Biochemist: The target is Host factor-I protein from Paenibacillus: MKLIDRYNIYFLSLSKITVFLSNGRIVRGHIIQLHDDFLSIHDRTYGPIDIPFQSVVAVAPMSNLRKRTKKKRVVRTQAIPLSQA

The starting binder is a nanobody: EVQLVESGGGLVQPGGSLRLSCAASGRTSSLLNMAWFRQAPGQEREFVAGILLSNGKTLYADSVRGRFTNSRDNSKNTLYLQMNSLRAEDTAVYYCAARRLLRDPYGSPSSLIDYWGQGTLVTVSS

Here is the predicted structure of the unmutated complex.
Amino acid sequence: MKLIDRYNIYFLSLSKITVFLSNGRIVRGHIIQLHDDFLSIHDRTYGPIDIPFQSVVAVAPMSNLRKRTKKKRVVRTQAIPLSQA
Amino acid sequence: EVQLVESGGGLVQPGGSLRLSCAASGRTSSLLNMAWFRQAPGQEREFVAGILLSNGKTLYADSVRGRFTNSRDNSKNTLYLQMNSLRAEDTAVYYCAARRLLRDPYGSPSSLIDYWGQGTLVTVSS
Repeated sequence: MKLIDRYNIYFLSLSKITVFLSNGRIVRGHIIQLHDDFLSIHDRTYGPIDIPFQSVVAVAPMSNLRKRTKKKRVVRTQAIPLSQA
Repeated sequence: EVQLVESGGGLVQPGGSLRLSCAASGRTSSLLNMAWFRQAPGQEREFVAGILLSNGKTLYADSVRGRFTNSRDNSKNTLYLQMNSLRAEDTAVYYCAARRLLRDPYGSPSSLIDYWGQGTLVTVSS
């Protein structure tokens, strides 16, 4: 499996991902577009962020940590749906 | 708004085939992708197959690769899932999903909106 196919699966599966950048920063969000030389991620605060693939050190998908904190989000999710507009 | 309506679920024997449809209606021009998910009793919803709307590329979960085929009707915004060589473990409620990016009129970041169908039941049983 090519790495780009992995990113496309994250995109199609509606997964939230963590992107680790070469400058030590992290970006969390959902993929909204994949280009030849960069990806675009929708960040909750900044909206679309374009990240050159050259700047990406690692990508982690939605982790089990979100499921473990779901009890906190279950209280909020009963008031605010998790993935609905 | 966007509405997704699944159809084509039913009872089928192991080794059989079934074709699911997902009709998208409403403001579909800004959709980024369409995908199929499934949820068996007592399990989390899992990705099955999807299509990137920008270029038509299709991708599949490992468990269905080679058996399931995504396709799209260009004229109707309908996503199809052809399911062949069905197994008992394919029994689930199948959901269609799509993601839309909304622009923000005030210069603030855009919003992502996910749309889900109500699901169609596929039962693979002798």

Where do they meet?

Structural biologist: On the target's helical stretch from D5 to S13, the adjoining L14, and a nearby patch around I32 and H42. The nanobody, numbered sequentially, uses all three CDRs and some framework. Structures and binding outcomes alike are predictions, with no measurements behind them.

Biochemist: The first round mutates the binder's CDR3 with A97H. True or false: predicted binding falls below the starting design's.

Structural biologist: False; it improves. A97 only grazes target L14, whereas histidine rests against it, probably filling spare room. The binder resettles: its R99 gains contact and a backbone hydrogen bond with target F11, while its N33 loses such a bond and its L32 loosens from F11 and I32. This becomes the incumbent, the design to beat.

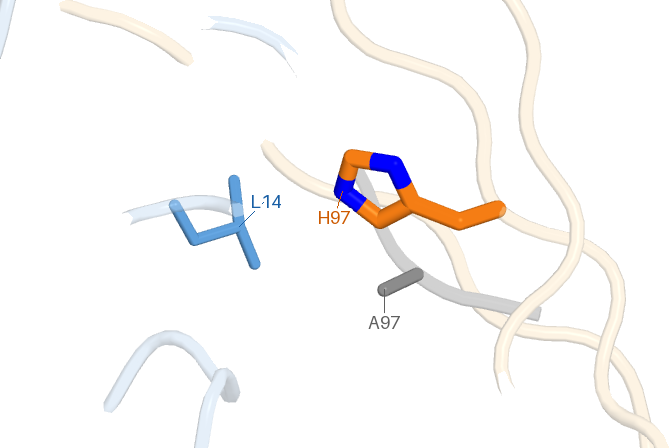
A97H beside target L14, with the old side chain gray, the new one orange and target residues blue. Dashes in these pictures mark polar contacts in a single prediction; the description keeps to bonds found in a majority of the models.

Biochemist: Claim: L59R, in CDR2, leaves predicted binding about equal to the incumbent's. True or false?

Structural biologist: False; it is far worse. L59 lies across target D5, N8, I9 and L12. Arginine adds a salt bridge to D5 but loses N8, and the binder moves. Charge apparently cannot replace leucine's fit.

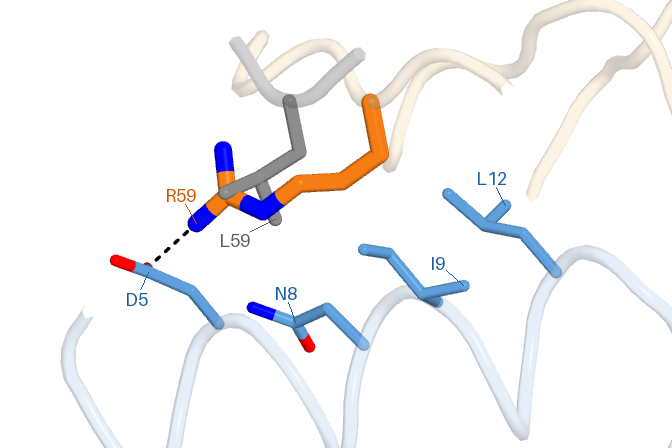
L59R with target D5, N8, I9 and L12.

Biochemist: How does L52N in CDR2, with P109S in CDR3, compare in predicted affinity?

Structural biologist: It falls short. L52 covers target N8, F11 and L12; asparagine hydrogen-bonds to N8 and keeps F11 but gives up L12. Serine loses P109's faint contacts. In the altered pose, binder L32 and S110 gain contacts, but R99 leaves F11. Lost hydrophobic cover may matter, though neither mutation is isolated.

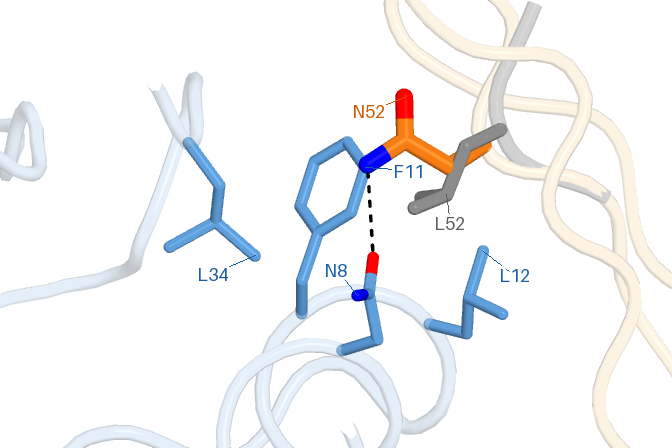
L52N with target N8, F11, L12 and L34, the old binder overlaid on the new pose.

Biochemist: Pick the word for L59I's predicted binding: stronger or weaker?

Structural biologist: Much weaker. Isoleucine keeps target N8, I9 and L12 but loses D5 as the binder repositions. It is just as greasy as leucine, so shape seems to count.

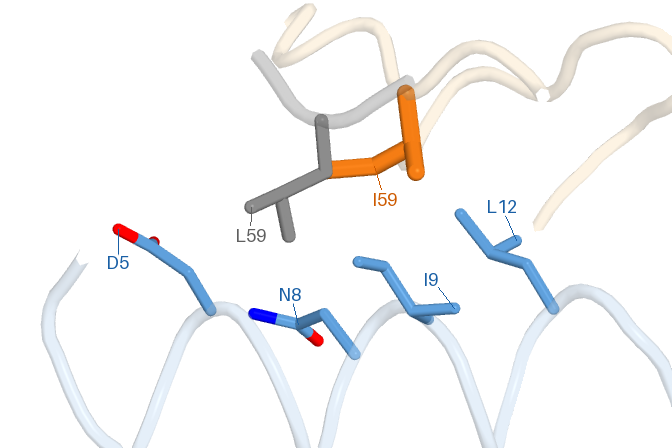
L59I with target D5, N8, I9 and L12.

Biochemist: True or false: with I51P in CDR2, the binder is predicted to bind less well than the incumbent.

Structural biologist: True, far less well, and no reliable complex emerges. I51 only brushes target L12, so contacts explain little. Proline may distort the backbone leading into CDR2.

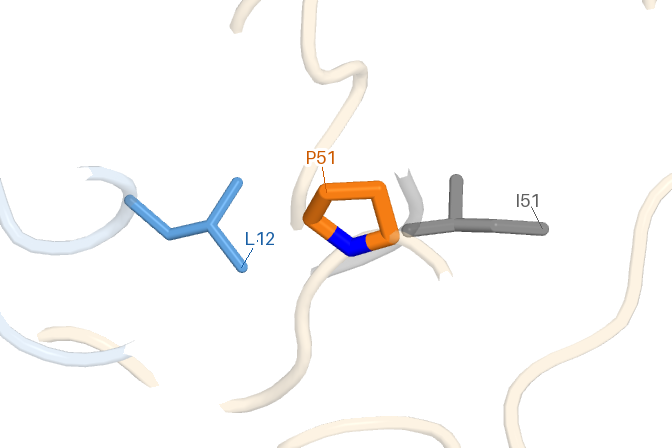
I51P near target L12, the variant overlaid on the earlier pose.

Biochemist: Claim: G50L, next door, makes little difference to predicted binding.

Structural biologist: False; it is much worse, with no trustworthy placement of the binder. G50 just grazes target L12, and there may be no room for a side chain.

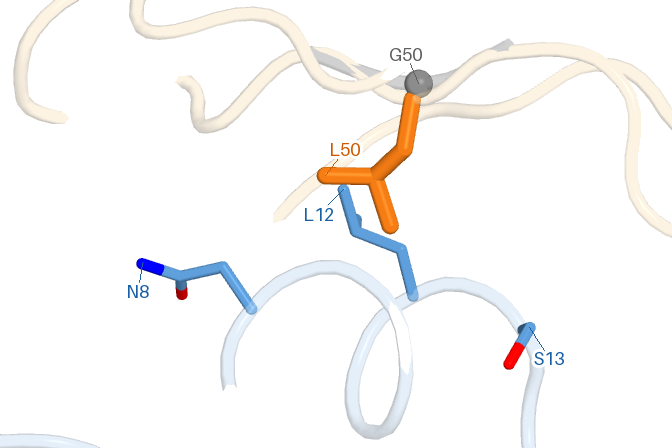
G50L near target N8, L12 and S13, the variant overlaid on the earlier pose.

Biochemist: How does S110I, in CDR3, compare?

Structural biologist: It is predicted to outperform the incumbent. S110 has no lasting contact in that design; isoleucine settles against target P48 as the pose adjusts. A nonpolar side chain plausibly suits the proline ring. The incumbent now carries A97H and S110I.

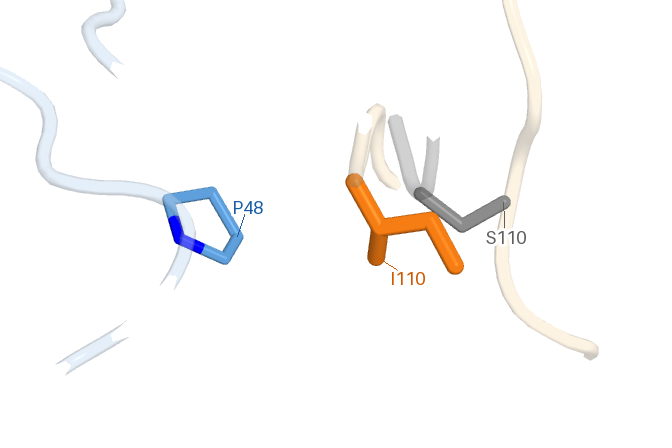
S110I beside target P48.

Biochemist: K57R in CDR2, together with I110S: stronger or weaker?

Structural biologist: Far weaker, by prediction. Arginine keeps K57's salt bridge to target D5, but serine only skims H42 and P48, and the binder shifts. Undoing the previous gain probably hurts; arginine's share is unclear.

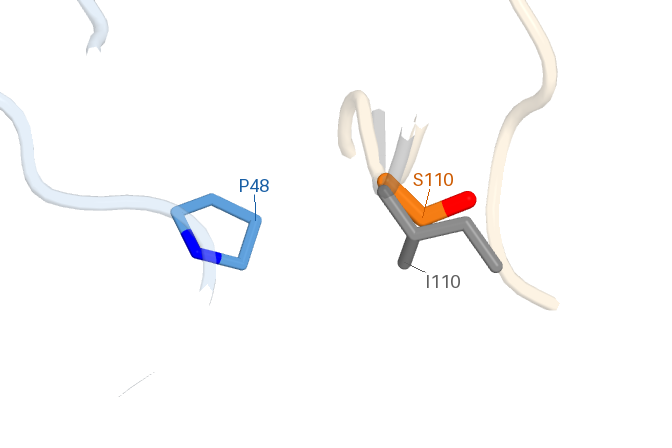
I110S beside target P48, the old binder overlaid on the new pose.

Biochemist: True or false: G50F lowers predicted affinity.

Structural biologist: True, sharply, and the binder finds no dependable position. Like leucine, phenylalanine probably crowds the space that glycine leaves near target L12.

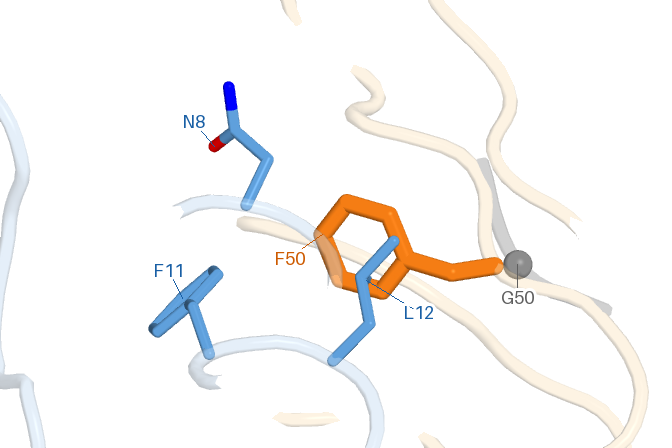
G50F near target N8, F11 and L12, the variant overlaid on the earlier pose.

Biochemist: Claim: L59R plus R99Y, in CDR3, is predicted to match the incumbent.

Structural biologist: False; it is far worse and gives no credible complex. It replaces both the leucine on the target's helix and the arginine that touches F11 and L14 and bonds to F11's backbone. L59R is already costly alone, so tyrosine's effect is unknown.

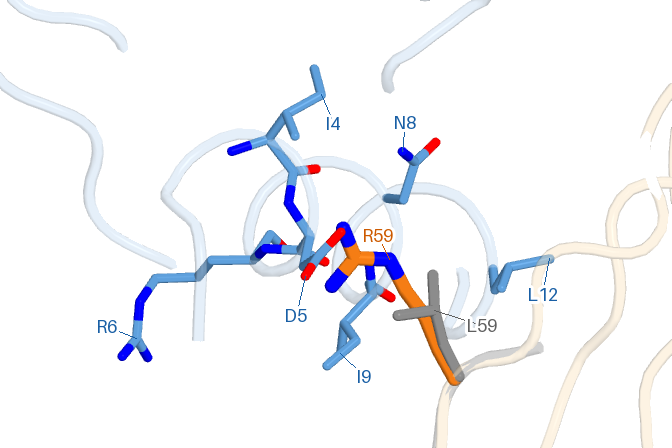
L59R near target D5, N8, I9 and L12, the variant overlaid on the earlier pose.

Biochemist: Where does S108R, in CDR3, stand in predicted affinity?

Structural biologist: Close to the incumbent, which stays. Serine makes no persistent contact, and arginine merely brushes target D50. Opposite charges nearby seem to offer little without a firm pairing.

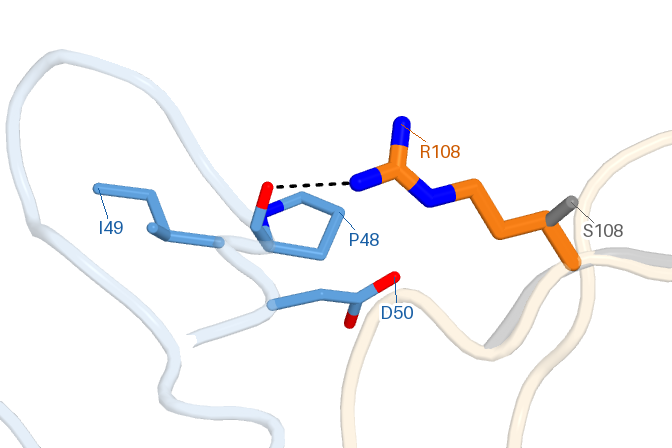
S108R near target P48, I49 and D50.

Biochemist: H97L with D114W, both in CDR3: stronger or weaker?

Structural biologist: Much weaker in the prediction. Leucine retains target L14, while tryptophan trades D114's slight touch on L14 for I80. The binder moves, its E44 meets target K67, and its N33 and L52 lose F11. The new contacts may come at the expense of the helix.

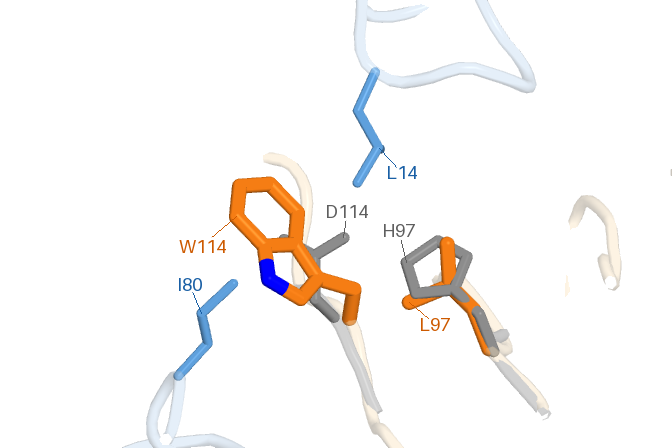
D114W and H97L with target L14 and I80, the old binder overlaid on the new pose.

Biochemist: True or false: N33L, in CDR1, is predicted to bind less well.

Structural biologist: True, by a wide margin. Leucine touches target F11 and L12 as asparagine does, but the pose changes. Binder I110 and L112 form backbone hydrogen bonds with target L82 and I80, while L52 loses F11, and R99 loses L14 and its bond to F11. Gains near the target's C-terminus apparently fail to compensate.

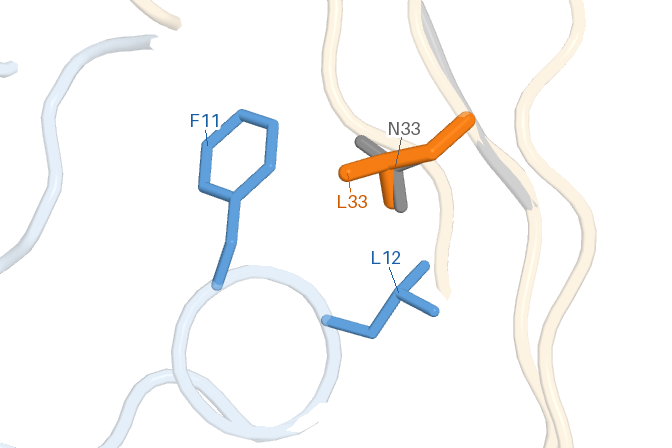
N33L with target F11 and L12, the old binder overlaid on the new pose.

Biochemist: Claim: I110W and the incumbent are predicted to bind about equally.

Structural biologist: False; the variant binds worse. Tryptophan still meets target P48, but the binder shifts and its N33 loses F11. The ring may be too bulky here.

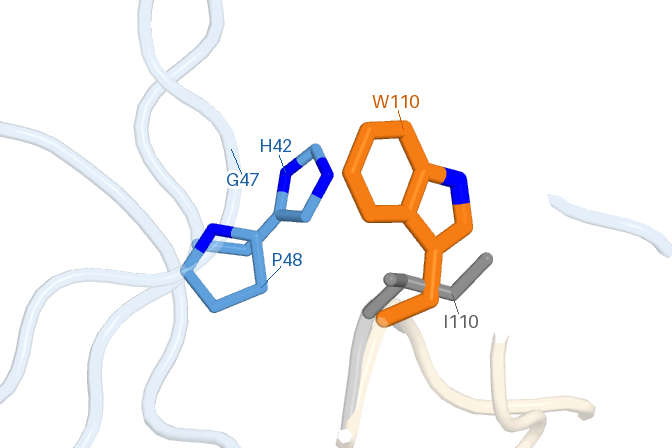
I110W near target H42, G47 and P48, the old binder overlaid on the new pose.

Biochemist: How does P109A compare?

Structural biologist: Predicted binding closely matches the incumbent's, so it is not kept. Both residues only skim target I32, Q33 and P48. Proline seems dispensable, which points tentatively to L52N in the earlier pair.

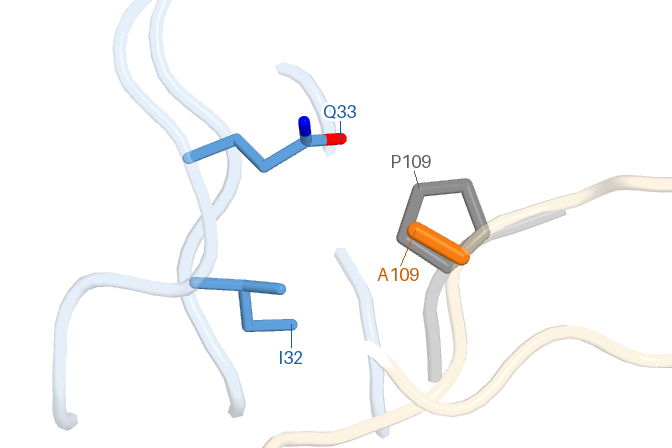
P109A near target I32 and Q33.

Biochemist: H97L with L101Y, also in CDR3: stronger or weaker?

Structural biologist: Neither; predicted binding is about equal, and the incumbent stands. Leucine keeps target L14, and tyrosine firms up L101's light contact with I32 and Q33. However, binder N33, L52 and R99 no longer press against F11, so gains and losses may cancel. This also makes D114W the likelier liability earlier.

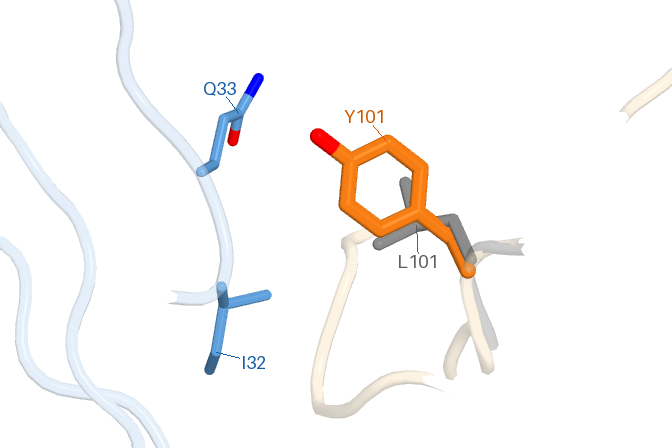
L101Y with target I32 and Q33, the old binder overlaid on the new pose.

Biochemist: True or false: L59P reduces predicted affinity.

Structural biologist: True, greatly. Proline keeps target I9 and L12 but loses D5 and N8, and may strain the backbone. Like arginine and isoleucine, it covers less of the helix than leucine.

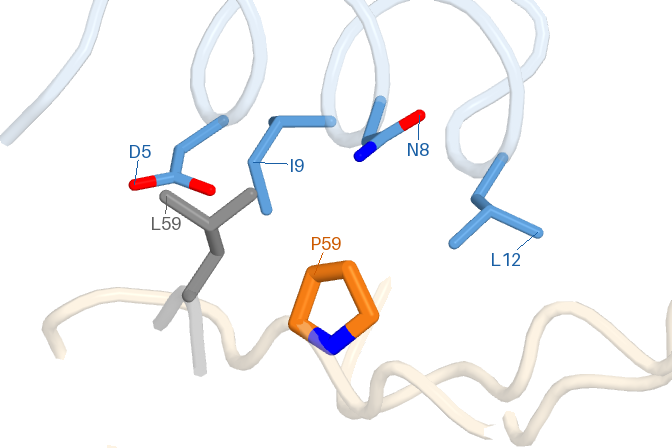
L59P with target D5, N8, I9 and L12.

Biochemist: Claim: L32S in CDR1, with L101F, leaves predicted binding about unchanged.

Structural biologist: False; it improves, and both are kept. L32 only grazes target F11 and I32, and serine retains a light touch on F11. Phenylalanine lies against Q33, which L101 merely brushes. The ring may help, but the credit cannot be divided.

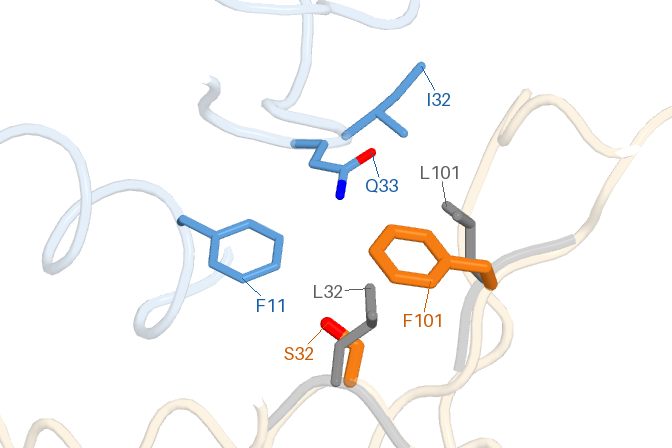
L101F and L32S with target F11, I32 and Q33.

Biochemist: Which design is best overall?

Structural biologist: That one, carrying L32S, A97H, L101F and S110I. It is predicted to bind far better than the start, with a confidently modelled interface: EVQLVESGGGLVQPGGSLRLSCAASGRTSSLSNMAWFRQAPGQEREFVAGILLSNGKTLYADSVRGRFTNSRDNSKNTLYLQMNSLRAEDTAVYYCHARRFLRDPYGSPISLIDYWGQGTLVTVSS

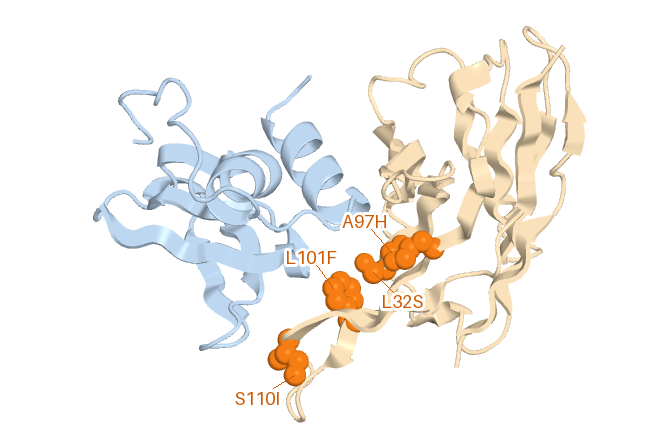
The final complex, with the target pale blue, the binder pale orange and mutated side chains as orange spheres.

Biochemist: What does this target want from a binder?

Structural biologist: The predictions favor a close, largely hydrophobic fit around its helix and L14. On the binder, that means leucines at 52 and 59, asparagine at 33 against target F11 and L12, and the framework aromatics F37, F47 and W116 along L12 to L14. K57 supplies a salt bridge to target D5, and R99 a hydrogen bond to F11's backbone.

In CDR3, they favor more than alanine at 97 against target L14, a medium-sized hydrophobe at 110 against P48, and L112 against F11 and I32. Phenylalanine at 101 beside Q33 is favored at least in company with serine at 32, while 108 and 109 look tolerant.

They disfavor bulk at 50, proline at 51, leucine at 33, tryptophan at 110 and every replacement tried at 59, as well as reaching toward the target's C-terminus at the expense of F11.